# Substitutions in a helical minibinder against a Bacillaceae FAD synthase

The binder covers a patch of strands and loops near the C-terminus of FAD synthase from Bacillaceae, where nonpolar side chains lie among charged residues and exposed backbone. All structures and binding effects here are computed, not measured, and may be mistaken.

Target: MRTIHLNSSNLEEFQKDAIPNVMALGFFDGIHNGHQKVIHTAREIARKRNLPLAVMSFFPHPKTVLSKDDSKFDYLMSLSKKSSILESLNVDIFYIVKFDKDFCSLLPEQFVSSYLLDMQVNHAVAGFDFSYGHRGAGKVDSLKRDSGDLIEVTKVKEVDYQGEKISSTWIRQLISEGKMEQLMSLLGRFYETEVYWEAGNLRVSEHFMLPAPGIYKAGVTIKGERWETEVLVPKNRMDVYLAEQGKYHFLPNEKLGIIWYYRIPIAKETEGENISII

Starting binder: MTKKEKKKSLKNMKEAIDEMYDEIMDLIDKYKKSKGEKSEKIKKQLDHYIFMFLSLVRDYLELKKQ

This is the structural model for those sequences.
Amino acid sequence: MRTIHLNSSNLEEFQKDAIPNVMALGFFDGIHNGHQKVIHTAREIARKRNLPLAVMSFFPHPKTVLSKDDSKFDYLMSLSKKSSILESLNVDIFYIVKFDKDFCSLLPEQFVSSYLLDMQVNHAVAGFDFSYGHRGAGKVDSLKRDSGDLIEVTKVKEVDYQGEKISSTWIRQLISEGKMEQLMSLLGRFYETEVYWEAGNLRVSEHFMLPAPGIYKAGVTIKGERWETEVLVPKNRMDVYLAEQGKYHFLPNEKLGIIWYYRIPIAKETEGENISII
Amino acid sequence: MTKKEKKKSLKNMKEAIDEMYDEIMDLIDKYKKSKGEKSEKIKKQLDHYIFMFLSLVRDYLELKKQ
């Protein structure tokens, strides 16, 4: 898979090198089952048309750019993890568009012209709720018209689980409640975080979301090796503790992956409240 | 093991789990406030208590399942 970081200064260069493609459009925040349906739909169209499959996503998240006072956006995955999942979905090209104030000021037709038409997009695939251009004025239903009818468009319907829309908001809610096993039905995988060794502690990478405080069955990955253990998430939510942590000799800033299977159902009984802490 | 013995053992284990949790939280707070050689000593205690605590939780859940 080829990964390309697009911005206003390099856009013309990549427009000249672009080849006809089918493109899935979205933020793909967490790559949940709804997102995967968009990508799978685009892959089937690309296969039938004998064209490469491209995915266009945006970074950083709009909330980090448009909200001056709110720096508390917790990401569901790293760009590295997003790339790994997209590669496993047989995506040929991954475009990461810089989301800045200049980009979000583009008119809908300017976005479509510069980022889709001039990138040789023949067929665009997007979720029902995808919007583009200044203040989100562009909608999926107007994308073909904004292209001068030169781009075929497929709108992918909402994906539900048990009558509720699958969304990144619902995923964040489940993580915040420690309901990690329910995430399999929304993500098609377990939730994963990256942690690093700093000054005798395993700390979450900055701006990534940890599960609720509690004890978890989890997988740990380091340098391609994986084992299962218990993980304590204390109330402060910055540090995590492995059952056999004192046995390991981590290098400074050494990174681990944690794969969260489920919260162990145990509660502290001292206060009469049903606190799922440990 | 009788049902009565199992219930008593589970109660004793759960009380120990709750006490060790409080001790671990206290050790985490002490560790974050500490520096130098004192920090290393607290960290060794913390690692030991976390290991014993999570092992006891595992044993409790296994017995409860029986």

Residues numbered up to 66 belong to the two-helix binder; those from 199 onward belong to the target. Each variant is built on and compared with the reference, the best design so far.

## Leu54Ile

If the binder undergoes Leu54Ile, its complex with the target is predicted to form less readily. In helix 2, Leu54 rests against target Ile215, Glu230 and Ala243. Isoleucine loses Ile215, and helix 1 gives up contacts around Ile266. Branching nearer the backbone may fit this site poorly.

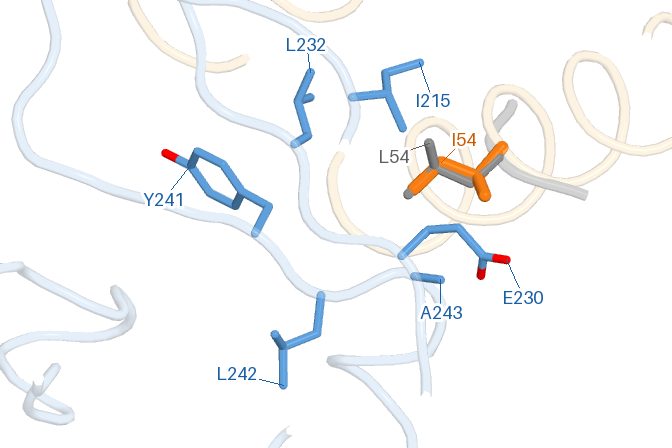
Leu54Ile near Ile215, Glu230 and Ala243, with the old side chain gray, the new one orange and target residues blue. Here and below, any dashes link polar atoms that lie close in one sampled model; the description keeps to bonds found in a majority of the models.

## Tyr21Phe and Phe53Tyr

The prediction for Tyr21Phe with Phe53Tyr: much worse binding. Both original rings, one from each helix, touch target Ile278. The variant cannot be placed reliably, so contacts offer no explanation. A hydroxyl at 53 could be costly beside Ile215, but neither substitution is isolated.

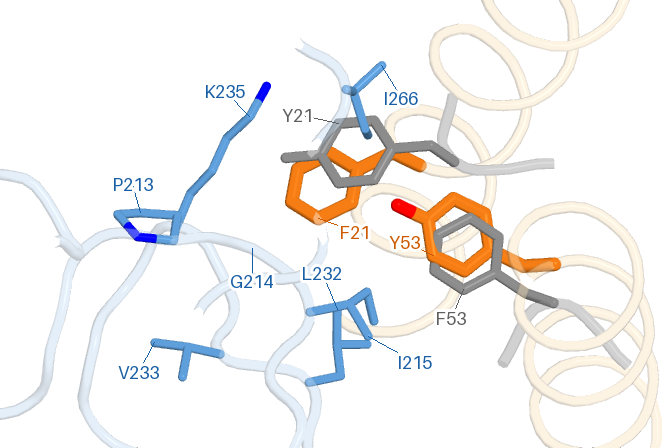
Tyr21Phe and Phe53Tyr near Ile215, Leu232 and Val233.

## Tyr60Trp

For target binding, Tyr60Trp is predicted to be beneficial. Late in helix 2, tyrosine meets target Ile266, while tryptophan also covers Pro265, and binder Val57 gains Ile264. The broader ring probably buries more of this nonpolar stretch. The variant becomes the reference.

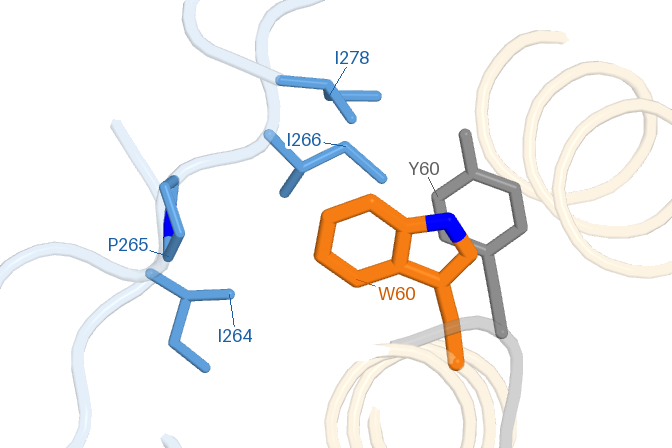
Tyr60Trp beside Pro265 and Ile266.

## Met25Asn

With Met25Asn, the complex is expected to form less readily. In helix 1, methionine lies against target Pro234; asparagine instead hydrogen-bonds to the Lys235 backbone. That bond apparently fails to repay the lost nonpolar packing in this background.

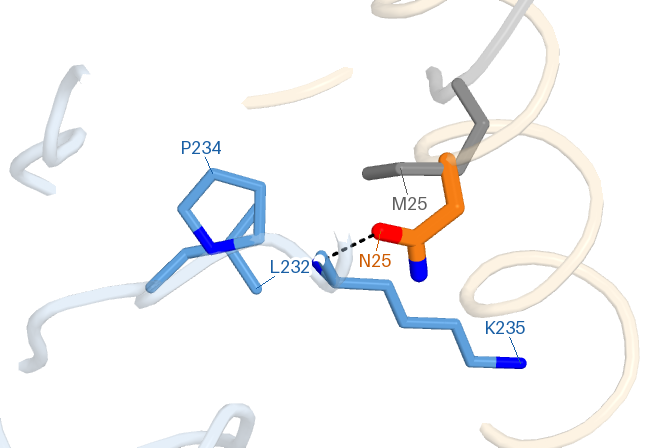
Met25Asn beside Pro234 and Lys235.

## Lys32Tyr

The prediction for Lys32Tyr: likely no change in binding. Near the end of helix 1, a salt bridge to target Asp239 gives way to a hydrogen bond with it and packing against Arg237. The exchange appears even, and Lys32 stays.

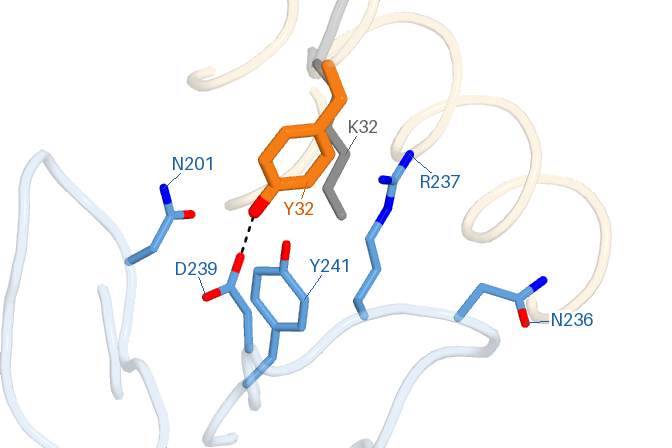
Lys32Tyr near Arg237 and Asp239.

## Trp60Val

For binding, Trp60Val is computed to be strongly detrimental. Valine only grazes target Ile266 and misses Pro265, while binder Lys14, Ile17 and Asp22 lose contacts along the same loop. A large ring here may help seat both helices.

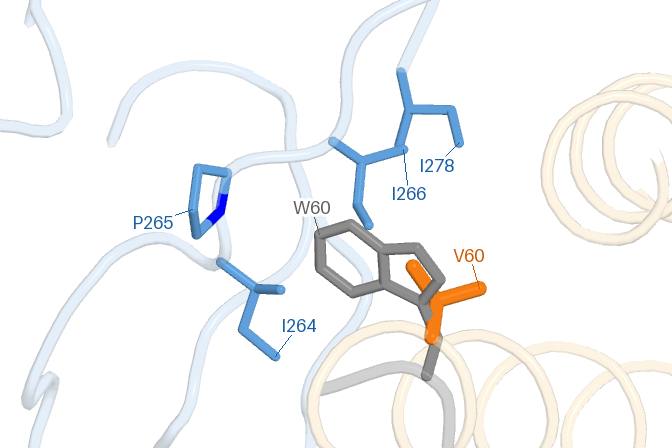
Trp60Val beside Pro265 and Ile266.

## Leu54His

If the binder undergoes Leu54His, the complex is predicted to form less readily. Leucine contacts target Glu230, Leu242 and Ala243, whereas histidine finds no stable partner and the binder docks differently. A polar ring is probably hard to bury here.

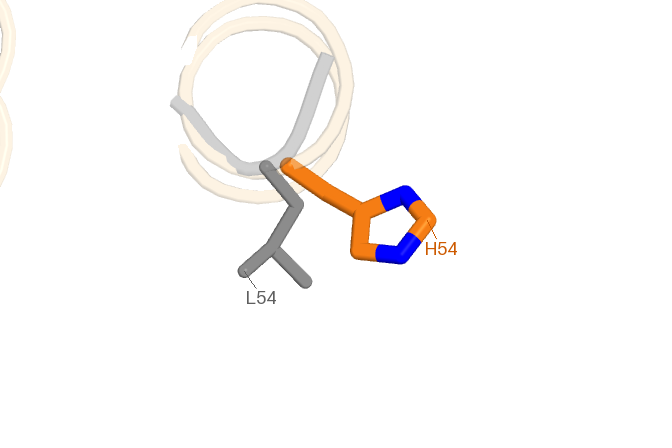
Leu54His with the old binder laid onto the new pose, where no target residue is close enough to draw.

## Val57Thr

In short, Val57Thr likely means much worse binding. In helix 2, Val57 sits against target Ile215 and Ile264; with threonine, no dependable pose emerges. The side chains are similar in shape, suggesting that a hydroxyl placed directly between these isoleucines is costly.

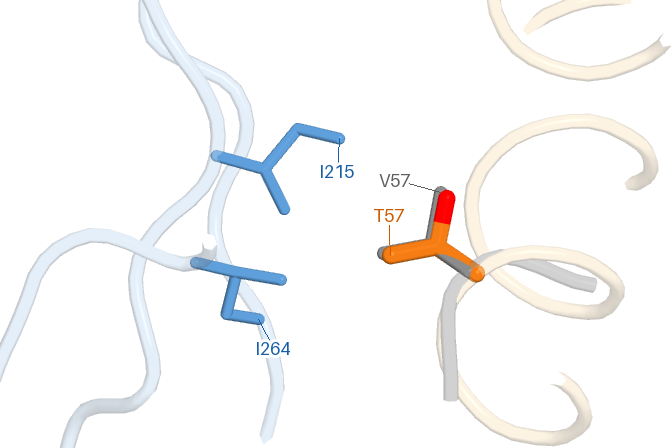
Val57Thr near Ile215 and Ile264.

## Ile28Phe and Lys64Ser

Together, Ile28Phe and Lys64Ser are predicted to be strongly detrimental to binding. Phe28, in helix 1, keeps target Tyr241 and adds Pro234, while Ser64, ending helix 2, loses lysine's faint contact with Pro265. The binder shifts, breaking the Met25–Pro234 contact and Lys32–Asp239 salt bridge. Crowding at 28 is plausible, but either substitution could be responsible.

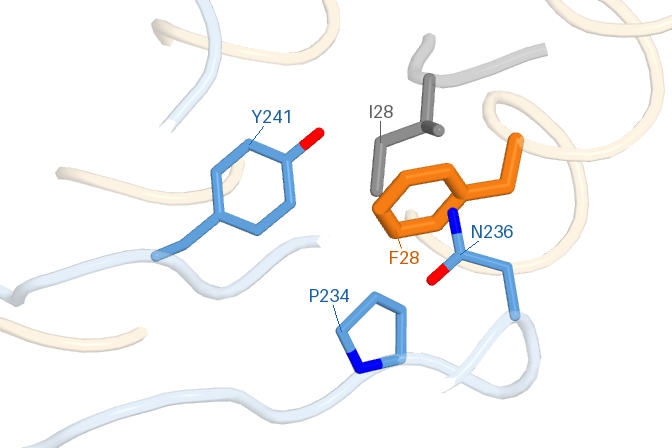
Ile28Phe near Pro234 and Tyr241.

## Tyr31Thr

With Tyr31Thr, the complex is expected to form about as readily. This helix 1 position loses its hydrogen bond to the target Ala199 backbone, but binder Lys43 takes up that partner, perhaps compensating. The reference keeps Tyr31.

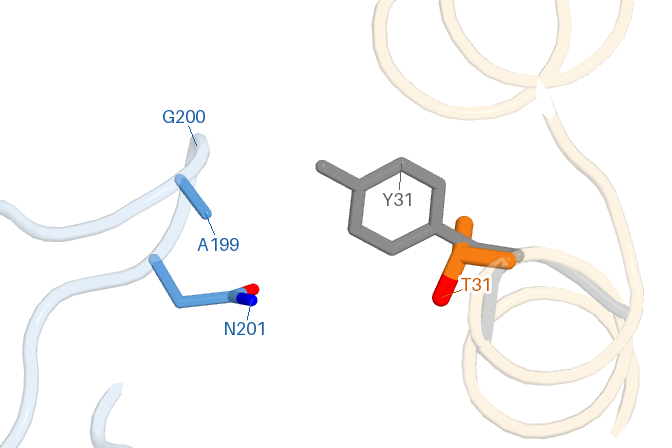
Tyr31Thr near Ala199 and Asn201.

## Leu54Phe

The prediction for Leu54Phe: better binding. Phenylalanine retains target Glu230 and Ala243 and, although it loses Leu242, reaches Ile215, Val231 and Leu232. Alongside the isoleucine and histidine results, this suggests room for a large nonpolar ring against the strands. Phe54 is carried forward.

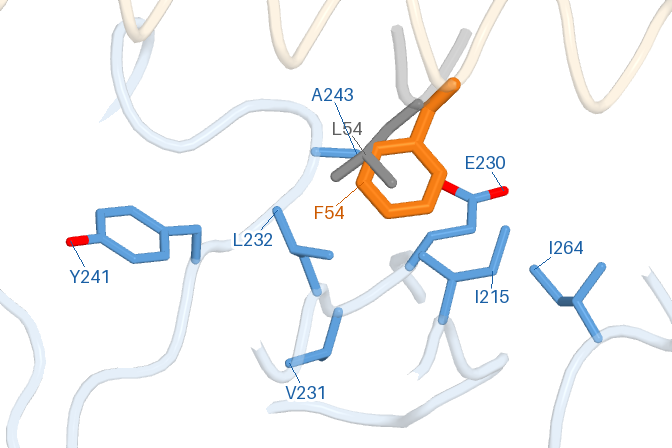
Leu54Phe among Ile215, Glu230, Val231, Leu232 and Ala243.

## Asp18His and Met25Asn

For binding, Asp18His with Met25Asn is computed to be beneficial. In helix 1, Asp18 touches target Lys268; histidine keeps that contact, adds Ile266 and Ile277, and hydrogen-bonds to the Ile266 backbone. Asn25 again trades Pro234 for the Lys235 backbone, while binder Tyr21 bonds to the Val233 backbone and Asp22 pairs with Lys235.

Since Met25Asn alone fared worse earlier, His18 may drive the gain, but it is never tested alone and the background now includes Phe54. Both substitutions enter the reference.

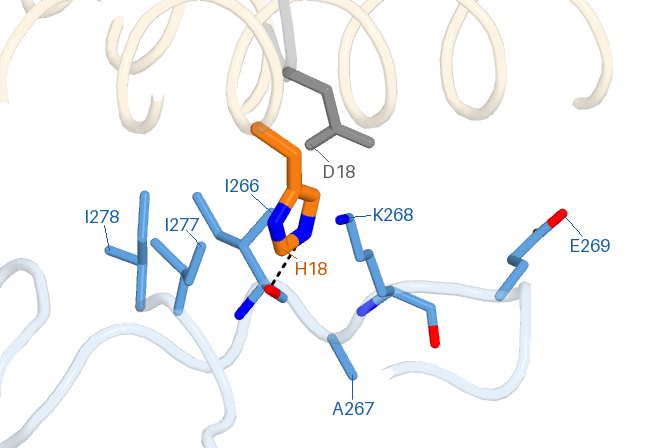
Asp18His near Ile266, Lys268 and Ile277.

## Lys32Tyr with His18, Asn25 and Phe54 present

If this reference undergoes Lys32Tyr, the complex is predicted to form about as readily. Lysine pairs with target Asp239 but lies near the like charge of Arg203. Tyrosine hydrogen-bonds to both and touches Met238. Relieved repulsion may offset the lost salt bridge, and Lys32 remains.

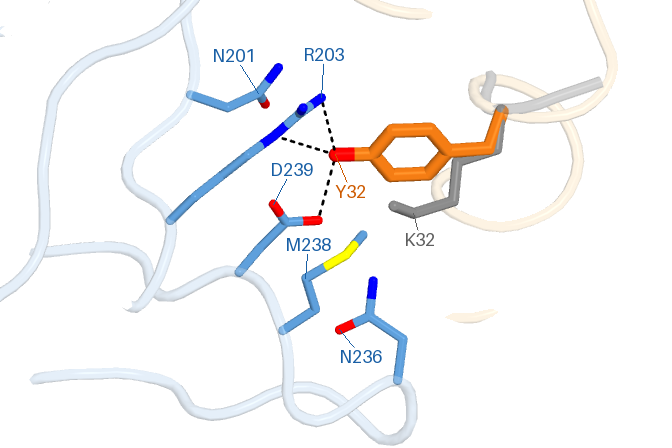
Lys32Tyr near Arg203, Met238 and Asp239.

## Arg58Lys

The prediction for Arg58Lys: likely no change in binding. In helix 2, arginine forms salt bridges with target Glu230 and Glu244, whereas lysine makes no lasting contact. These pairs may add little because water competes for them. Arg58 is retained.

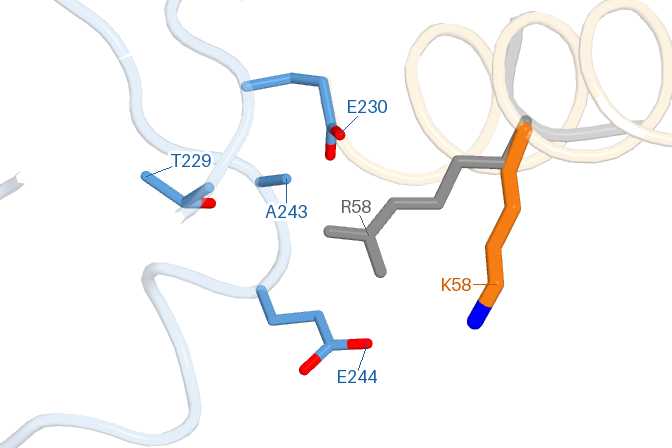
Arg58Lys near Glu230 and Glu244.

## Tyr21Phe and Val57Tyr

For binding, Tyr21Phe with Val57Tyr is predicted to be neutral. Phe21 still lies against target Leu232, Pro234 and Lys235 but cannot hydrogen-bond to Val233. Tyr57 keeps Ile215 and Ile266 and adds Glu230 and Ile264; unlike threonine, it may hold its hydroxyl clear of the isoleucines. Opposing effects could cancel, and neither substitution is kept.

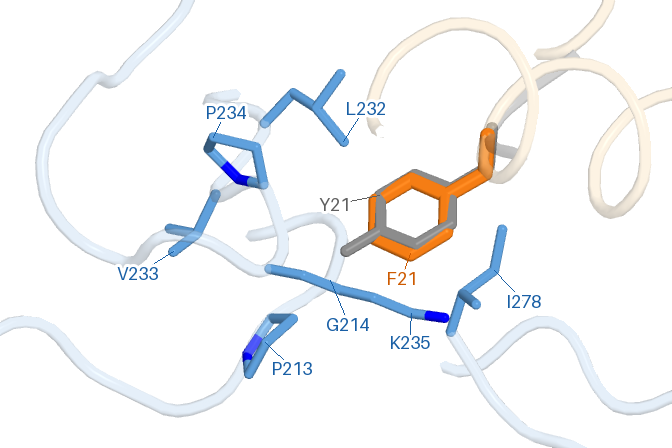
Tyr21Phe near Leu232, Val233, Pro234 and Lys235.

## Asn25Asp

With Asn25Asp, the complex is expected to form less readily. Aspartate gains a salt bridge to target Arg237 but loses the bond to the Lys235 backbone, possibly because its side chain cannot donate a hydrogen bond. Arg237 also comes close to the like charge of binder Lys32. Asn25 stays.

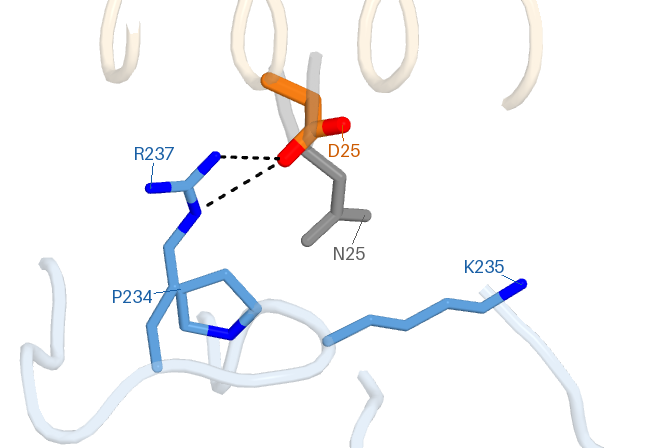
Asn25Asp near Lys235 and Arg237.

## Tyr31Trp

In short, Tyr31Trp likely leaves binding unchanged. Tyrosine now only brushes target Ala199 and Asn201, and tryptophan settles against Asn201. As with threonine, the position appears peripheral, and the substitution is not adopted.

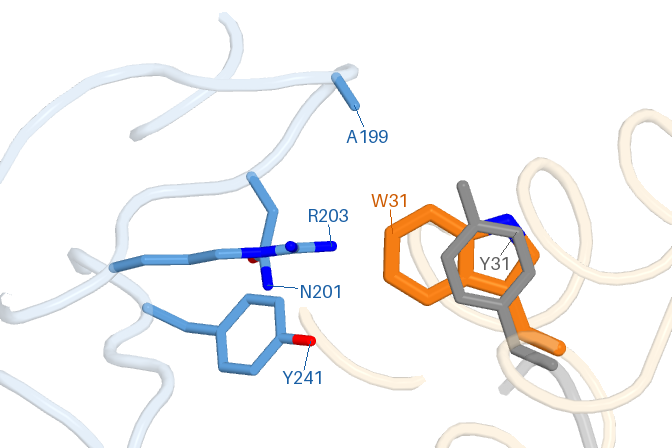
Tyr31Trp near Ala199 and Asn201.

## The resulting design

The best design carries Asp18His, Met25Asn, Leu54Phe and Tyr60Trp. It is predicted to bind far better than the starting binder, with a confidently modelled interface.

Final binder: MTKKEKKKSLKNMKEAIHEMYDEINDLIDKYKKSKGEKSEKIKKQLDHYIFMFFSLVRDWLELKKQ

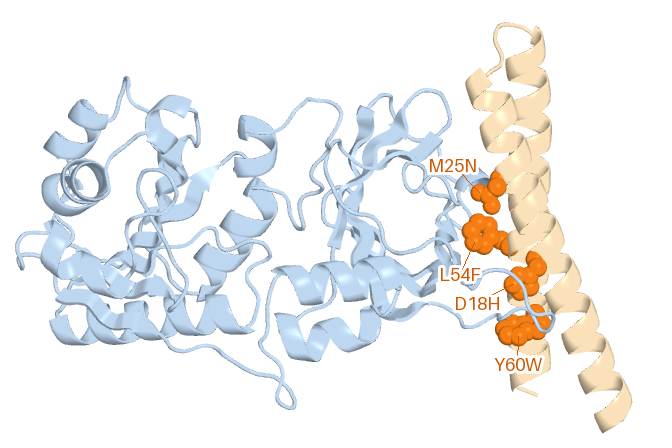
The final complex, with the target pale blue, the binder pale orange and side chains that differ from the start as orange spheres.

## What the target favors

The predictions favor a nonpolar core on helix 2: phenylalanine at 54 against target Val231 and Leu232, valine at 57 against Ile215, and tryptophan at 60 over Ile266. Binder Phe53 adjoins this core, while Ile28 and Ile50 cover target Tyr241.

On helix 1, they favor side chains that both pack and hydrogen-bond to target backbone: His18 at Ile266, Tyr21 at Val233 and Asn25 at Lys235. Asn25 is supported only alongside His18 and Phe54, and the Tyr21 hydroxyl may be dispensable. Binder positions 31, 32 and 58 tolerate the substitutions tried.

The predictions disfavor isoleucine or histidine at 54, threonine at 57, a small side chain at 60 and a negative charge at 25. Tyr21Phe with Phe53Tyr and Ile28Phe with Lys64Ser are also disfavored, though only as pairs.